Scientist: The target is a YbaB/EbfC family DNA-binding protein from Streptosporangiaceae: MTTPPPTGDPELDRALAEMAAQTAKFEEVSRLLQETRGRGESAGGQVAVEITPQGSLAALHIDPRAMRLGSKALTEAIVEAYRLAEEDVTGRSFDIARTVTET

The starting nanobody, numbered sequentially along its chain, is: QVQLVETGGGSVQAGDSLTLSCAASERTDSILLMGWYRQVPGKEREPVAALNWRAGVANYADSVEGRFTISRDNAKNTMYLRMSSLKPEDTAVYYCAAFVDVNGEGVLVYWGQGTQVTVSS

A model of the two together, with the target as the first chain:
């Protein structure tokens, strides 16, 4: 949100600018939250998952050496990496919201 | 617009327990996360505990881990913070917050009014 055009009344213009600045601060926090990714790793770093705050899979990396695990163990590693990514994105999102200081 | 109503604050002695509640005004599938923050006058608001609403995963600040438990009642969109083994340094205004998805394109944060917790030694 941009600063509204001046009205010619200094007290009103100051109040409108303060409202615009506060709105811009909340919009920036919202953007930071939406851009946050949670990351989780398993199988010694051979499997890595990234997710969005909504829980959508943003990336999956499987080291070629992880193919030695077989399909069952690889599946379990992916699920574990996802679980860790959920923990990570929760903590990161929570920390970002702290930056909205009111005093 | 989501409105949050906090209850359960009060004055207690060190070592006591207290449970905070935060009810969201609307039943919505858009809540991603709810959490508790606290603020001591003159300091920044700090995270206390959060609960991922879909996954049920909790996250705690180091200073409260093992003493506080966050939980929910999905039927009422209500979050709880059970605070055990309270210490004077837990004295603060406690705020609940809800993180709401905007059609996968943004995340908004809504805040409650705050509830005072005072722990006397």
């Amino acid at each position: 949100m941009t600063t509204p055009p001046p009205t010619g009344d200094p007290e009103l213009d100051r109040a409108l600018a303060e409202m615009a600045a506060q709105t811009a601060k909340f919009e920036e926090v919202s953007r930071l939250l939406q851009e946050t990714r949670g990351r989780g790793e398993s199988a010694g770093g051979q499997v890595a998952v990234e997710i969005t705050p909504q829980g959508s899979l943003a990336a999956l990396h499987i080291d070629p050496r992880a193919m030695r695990l077989g399909s069952k163990a690889l599946t379990e590693a992916i699920v574990e990496a996802y679980r860790l990514a959920e923990e990570d994105v929760t903590g990161r999102s929570f920390d970002i919201a702290r930056t909205v200081t009111e005093t | 617009q989501v409105q949050l109503v906090e209850t359960g604050g009060g004055s207690v002695q060190a070592g006591d327990s207290l449970t905070l509640s935060c009810a969201a005004s609307e039943r919505t599938d858009s809540i991603l996360l709810m959490g508790w923050y606290r603020q001591v006058p003159g300091k920044e608001r700090e995270p206390v505990a959060a609960l991922n609403w879909r996954a049920g995963v909790a996250n705690y600040a180091d200073s409260v881990e093992g003493r506080f438990t966050i939980s929910r009642d999905n039927a009422k969109n209500t979050m709880y913070l059970r605070m055990s083994s309270l210490k004077p340094e837990d004295t603060a205004v406690y705020y609940c917050a809800a993180f709401v998805d905007v059609n996968g394109e943004g995340v908004l944060v809504y805040w409650g009014q705050g509830t005072q917790v005072t722990v006397s030694s």

All structures and binding changes here are computed predictions, not measurements.

What do F99T and L108T, in the binder's CDR3, do in the first round?

Colleague: The variant scores below the starting design. Phe99 originally rests against the target's Leu33 and Ala97, while Leu108 only grazes target Ser30. The new complex cannot be placed reliably, but small, polar threonine may cover that hydrophobic patch poorly.

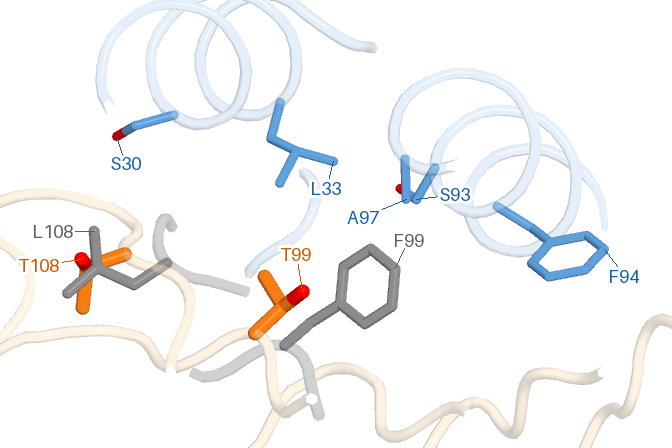
F99T and L108T near target Ser30, Leu33 and Ala97, with old side chains gray, new ones orange and target residues blue. Each close-up shows one of several predicted models, with close polar atoms joined by dashes; the text goes by what most predictions agree on, which may be fewer bonds.

Scientist: What about R54Q in CDR2 with G106L?

Colleague: Predicted binding hardly changes. Binder position 54 loses a salt bridge to target Glu86 and a hydrogen bond to target Tyr82. Leu106 gains a backbone hydrogen bond to target Gln34, which might compensate.

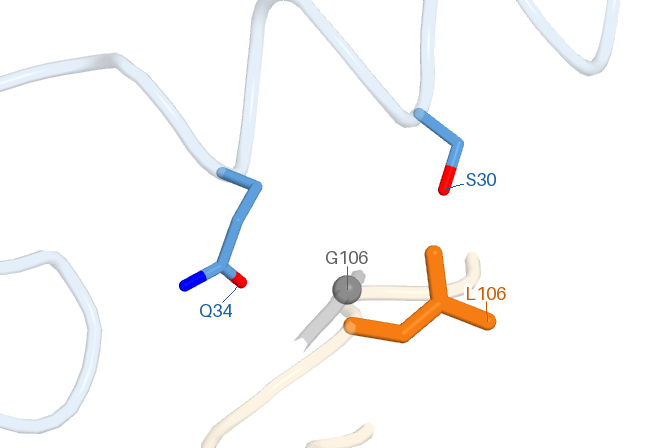
G106L beside target Ser30 and Gln34.

Scientist: And R54S with G106N?

Colleague: It scores level with the start. Ser54 makes no lasting contact and Asn106 only brushes the target, so the binder's Arg54 looks dispensable despite its salt bridge.

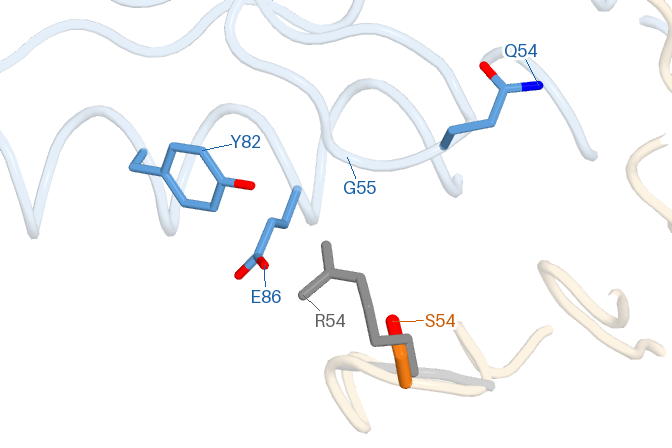
R54S near target Tyr82 and Glu86.

Scientist: How do V57W in CDR2 and G104P in CDR3 fare?

Colleague: The modelled interaction gets weaker. Trp57 extends valine's contact with target Glu87 to Arg83 and Glu86. However, Pro104 loses glycine's backbone hydrogen bond to target Gln34, and binder Asp101 loses its bond to target Gln54. Proline may distort the loop.

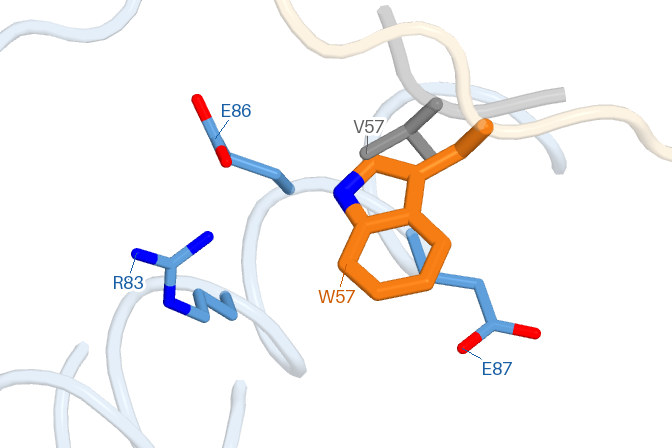
V57W with target Arg83, Glu86 and Glu87.

Scientist: Next, R54L with V107P?

Colleague: This is expected to be a much weaker binder, with no dependable model of the complex. Val107 touches target Leu33 and hydrogen-bonds through its backbone to target Ser30. Proline is rigid and has no backbone NH, making it the likelier culprit, since position 54 tolerates other replacements.

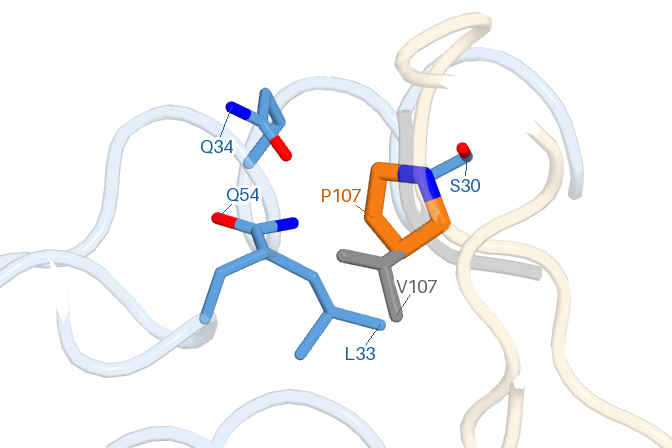
V107P laid onto the earlier design's pose, near target Ser30 and Leu33.

Scientist: What happens with L32I in CDR1 and G106Y?

Colleague: The pair performs about the same in silico. Ile32 keeps leucine's contacts with target Pro53 and Gln54. Tyr106 leans against target Gln34, and binder Glu105 gains a backbone hydrogen bond there, without evident benefit.

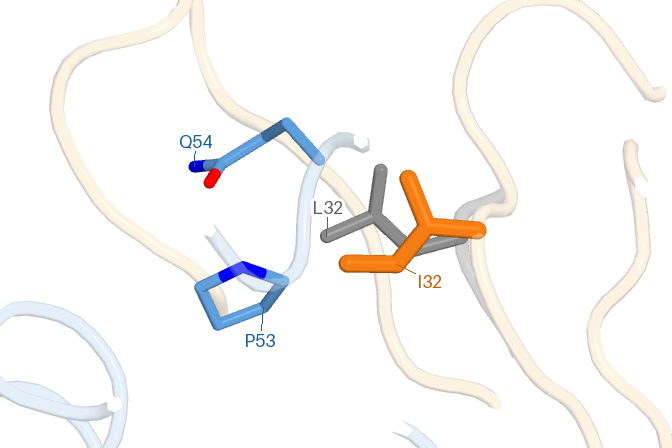
L32I beside target Pro53 and Gln54.

Scientist: And N59R in CDR2 with D101A in CDR3?

Colleague: They score below the start, still the best design so far. Asn59 only skims target Thr90, Gly91 and Phe94, whereas Asp101 hydrogen-bonds to target Gln54, which alanine's side chain cannot do. The new arrangement is too uncertain to separate that loss from arginine's bulk.

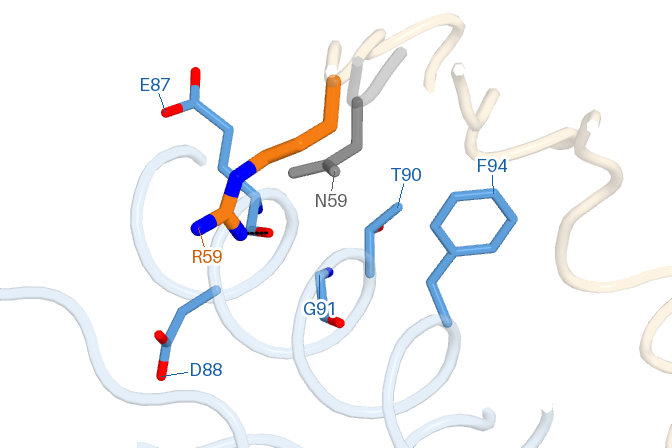
N59R near target Thr90, Gly91 and Phe94.

Scientist: How about G106Y with V107I?

Colleague: This is predicted to bind more tightly, and both edits carry forward. Ile107 keeps the backbone bond to target Ser30 and the contact with target Leu33, and its extra carbon appears to extend its reach to Gln34 and Pro53. Tyr106 makes only glancing contact, though binder Glu105 again bonds to Gln34. Since tyrosine brought no gain alongside L32I, isoleucine probably matters more.

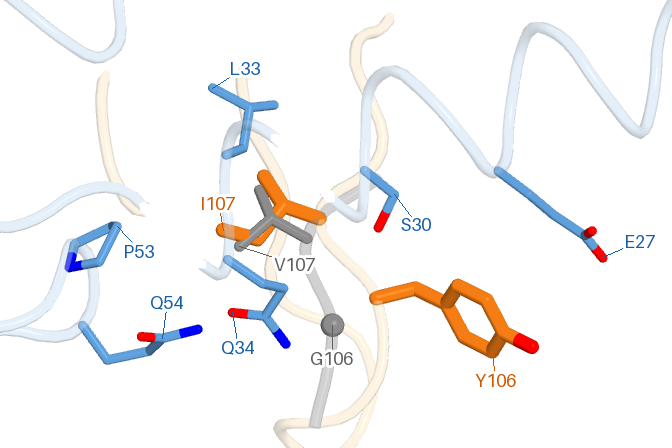
V107I and G106Y with target Ser30, Leu33, Gln34 and Pro53.

Scientist: From there, what do I107V and V109L do?

Colleague: They score far below the best design so far. Val107 gives up target Gln34 and Pro53, while position 109 shifts from target Ala97 to Phe26 and Val100. Framework Tyr37 also loses packing against target Phe94 and Arg98, so the cost may extend beyond the shorter side chain.

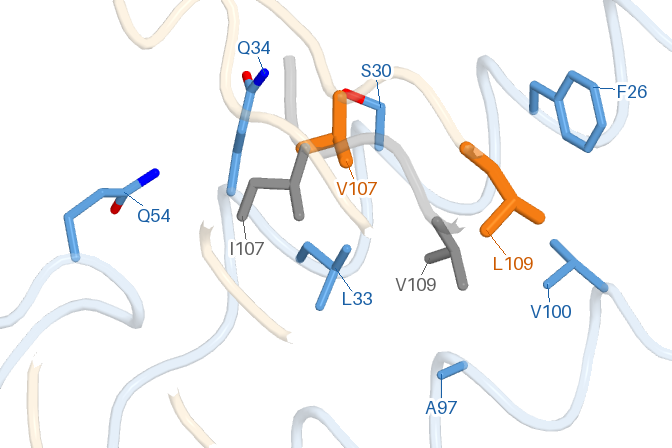
I107V and V109L among target Phe26, Leu33, Gln34, Ala97 and Val100.

Scientist: And A55G in CDR2 with I107E?

Colleague: The modelled interaction gets much weaker, and the binder's placement becomes uncertain. Ala55 has little contact to lose, just a touch of target Glu86. Glutamate at 107 would put a charge against target Leu33 and Pro53, a plausible penalty.

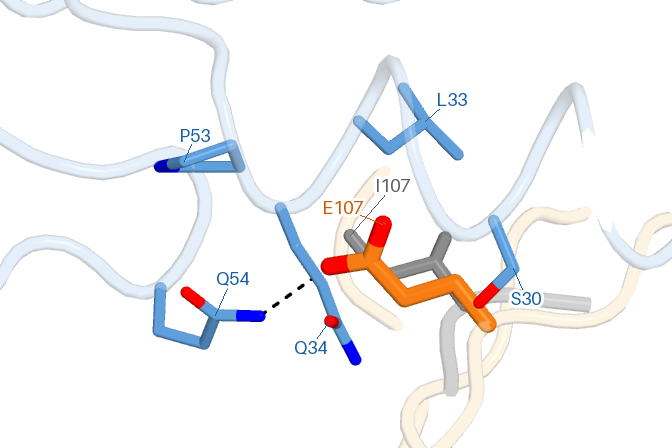
I107E near target Ser30, Leu33 and Pro53.

Scientist: What comes of R54H with A55N?

Colleague: The variant underperforms in silico. Asn55 gains a hydrogen bond to target Glu86, while His54 loses arginine's salt bridge to it. Earlier losses of that bridge were tolerated, so the contacts don't readily explain this.

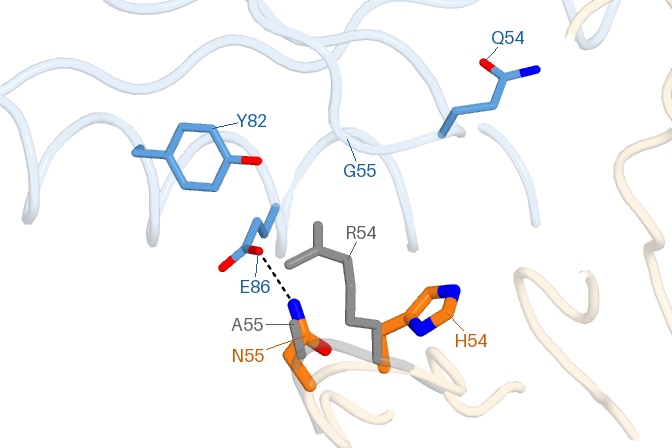
R54H and A55N near target Tyr82 and Glu86.

Scientist: And D101R with Y106T?

Colleague: It is predicted to bind far more weakly. Arg101 still touches target Gln54 but lacks aspartate's hydrogen bond, and Thr106 stays as peripheral as tyrosine. Binder residues 104 and 105 lose their backbone bonds to target Gln34, suggesting that the long, oppositely charged arginine shifts the loop.

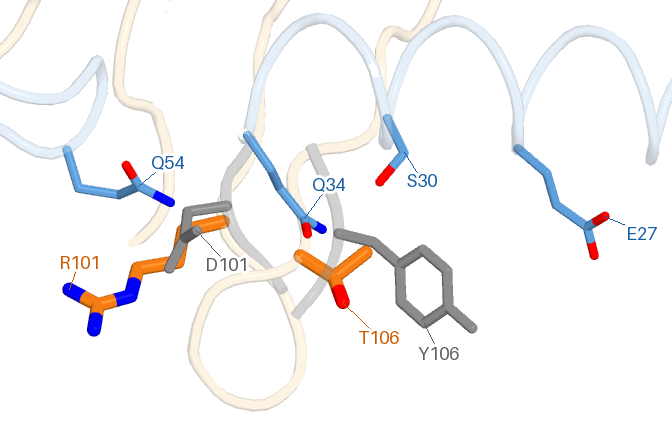
Y106T and D101R with target Ser30, Gln34 and Gln54.

Scientist: How does G104S with I107Q compare?

Colleague: It scores far below the best design so far. Ser104 loses the backbone bond to target Gln34. Gln107 adds a hydrogen bond to target Ser30 but no longer packs with Gln34 or Pro53, so polar bonding seems a poor substitute for isoleucine's fit.

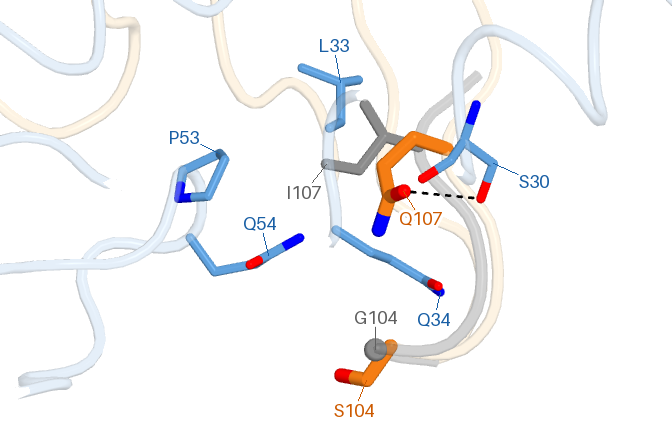
I107Q and G104S near target Ser30, Leu33, Gln34 and Pro53.

Scientist: What about N52R and A55S in CDR2?

Colleague: The modelled interaction gets stronger, and both edits are kept. Position 52 trades asparagine's hydrogen bond to target Thr90 for a salt bridge to Glu86 and a bond to the backbone of Pro53. Ser55 also hydrogen-bonds to target Glu86, while binder Arg54 gives up its bridge. Binder Leu33 and Asn59 gain contacts with target Phe94 and Glu87, respectively. Either edit could drive the gain.

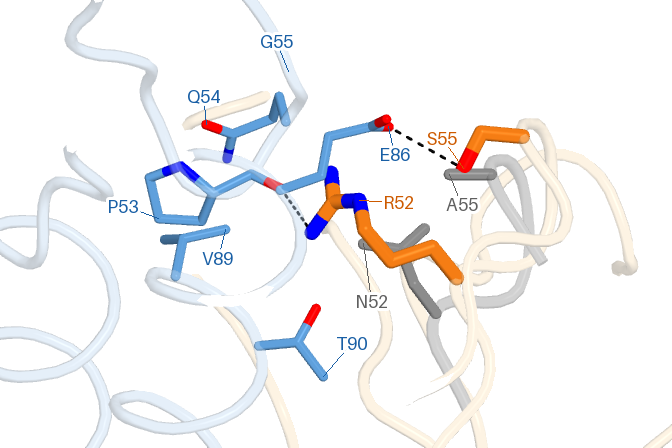
N52R and A55S with target Pro53, Glu86 and Thr90.

Scientist: Then F99Q with G104Q?

Colleague: That is expected to be a weaker binder. Gln104 retains the backbone bond to target Gln34. Gln99 hydrogen-bonds to the target's Ser93 backbone but loses phenylalanine's contacts with Phe94 and Ala97, again suggesting that this patch prefers a large nonpolar partner.

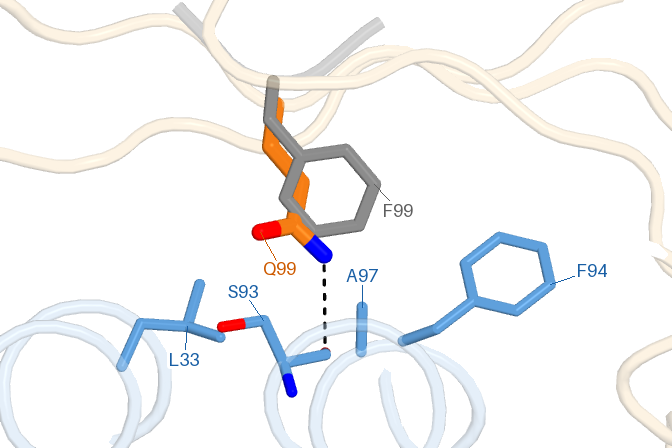
F99Q among target Leu33, Ser93, Phe94 and Ala97.

Scientist: And L32H with R52N?

Colleague: They underperform badly in silico. Asn52 only brushes target Glu86 and Thr90, losing arginine's salt bridge and bond to Pro53, while position 32 moves from target Gln54 to Pro53. This fits a need for reach at 52, though histidine may share the blame.

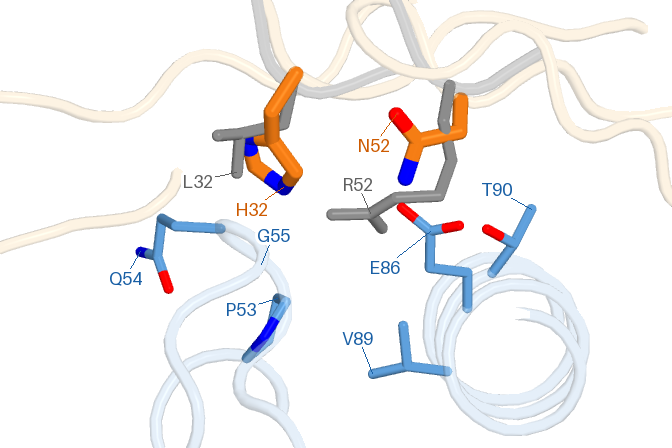
R52N and L32H near target Pro53, Gln54, Glu86 and Thr90.

Scientist: What do R52P and L108F give?

Colleague: Much weaker predicted binding, and no trustworthy structure of the complex. Leu108 has no consistent target contact to lose. Proline cannot reproduce Arg52's bonds to target Glu86 and Pro53, and it might bend CDR2.

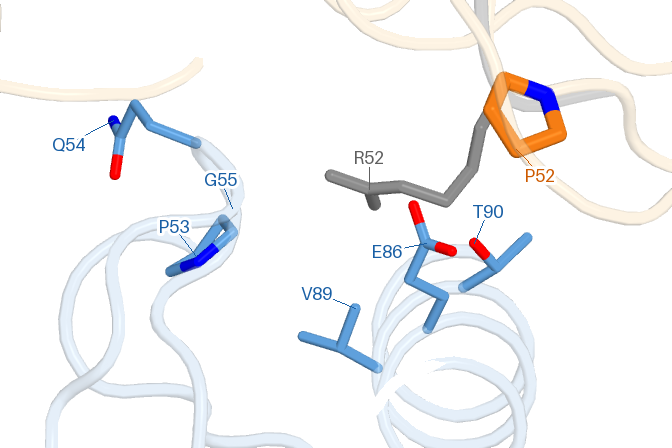
R52P laid onto the earlier design's pose, near target Pro53 and Glu86.

Scientist: How about R52F with E105L?

Colleague: This outperforms the best design so far in silico and replaces it. Phe52 gives up arginine's polar bonds and nestles among target Ile51, Gly55, Glu86 and Val89. Leu105 makes a backbone hydrogen bond to target Gln34, which glutamate had only been grazing. Filling the partly hydrophobic space at 52 may matter more than pairing charges, although neither edit is tested alone.

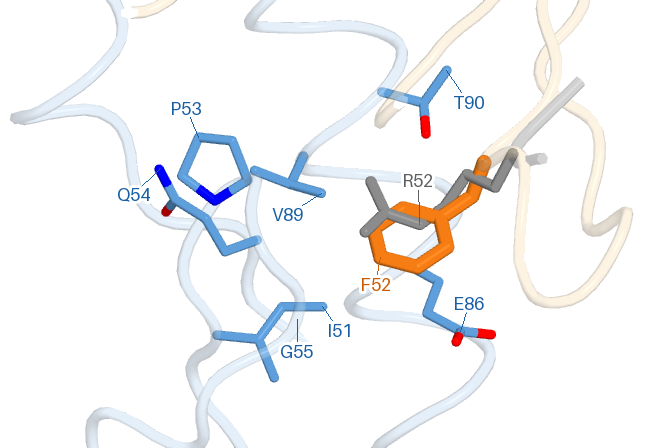
R52F among target Ile51, Gly55, Glu86 and Val89.

Scientist: And L105F with Y106F?

Colleague: The modelled interaction is essentially unchanged, so neither is kept. Phe105 preserves the backbone bond to target Gln34, and Phe106, like tyrosine, only skirts target Glu27, Ser30 and Gln34. These side chains seem to contribute little directly.

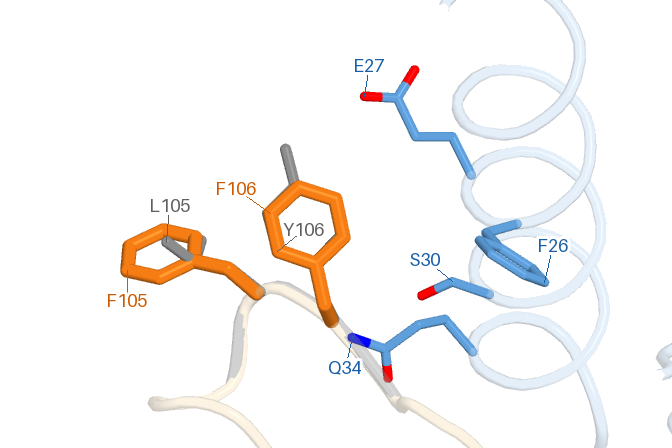
Y106F and L105F near target Glu27, Ser30 and Gln34.

Scientist: Which design comes out best overall?

Colleague: The one carrying N52F, A55S, E105L, G106Y and V107I. It has a confidently modelled interface and is predicted to bind far more tightly than the start: QVQLVETGGGSVQAGDSLTLSCAASERTDSILLMGWYRQVPGKEREPVAALFWRSGVANYADSVEGRFTISRDNAKNTMYLRMSSLKPEDTAVYYCAAFVDVNGLYILVYWGQGTQVTVSS

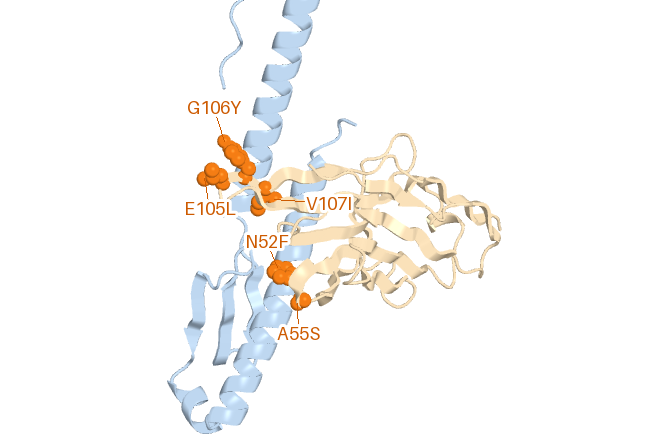
The final complex, with the target pale blue, the binder pale orange and side chains that differ from the start as orange spheres.

Scientist: So what does this target want from a binder?

Colleague: The predictions favor nonpolar packing supported by a few hydrogen bonds, though paired edits leave individual contributions uncertain. On the binder, that means a large side chain at 52, preferably phenylalanine, reaching target Ile51 and Val89; Phe99 covering target Leu33, Phe94 and Ala97; and Ile107 against target Leu33, Gln34 and Pro53. The binder's Leu33, Tyr37, Pro47 and Ala50, never edited, also gather around target Phe94.

The favored polar links join binder Ser55 to target Glu86, binder Asp101 to target Gln54, and the CDR3 backbone to target Ser30 and Gln34. Binder position 106 is permissive, and 54 partly so. Avoid polar replacements at 99 and 107, losing Asp101, and proline at 52, 104 or 107, all of which accompany weaker predicted binding.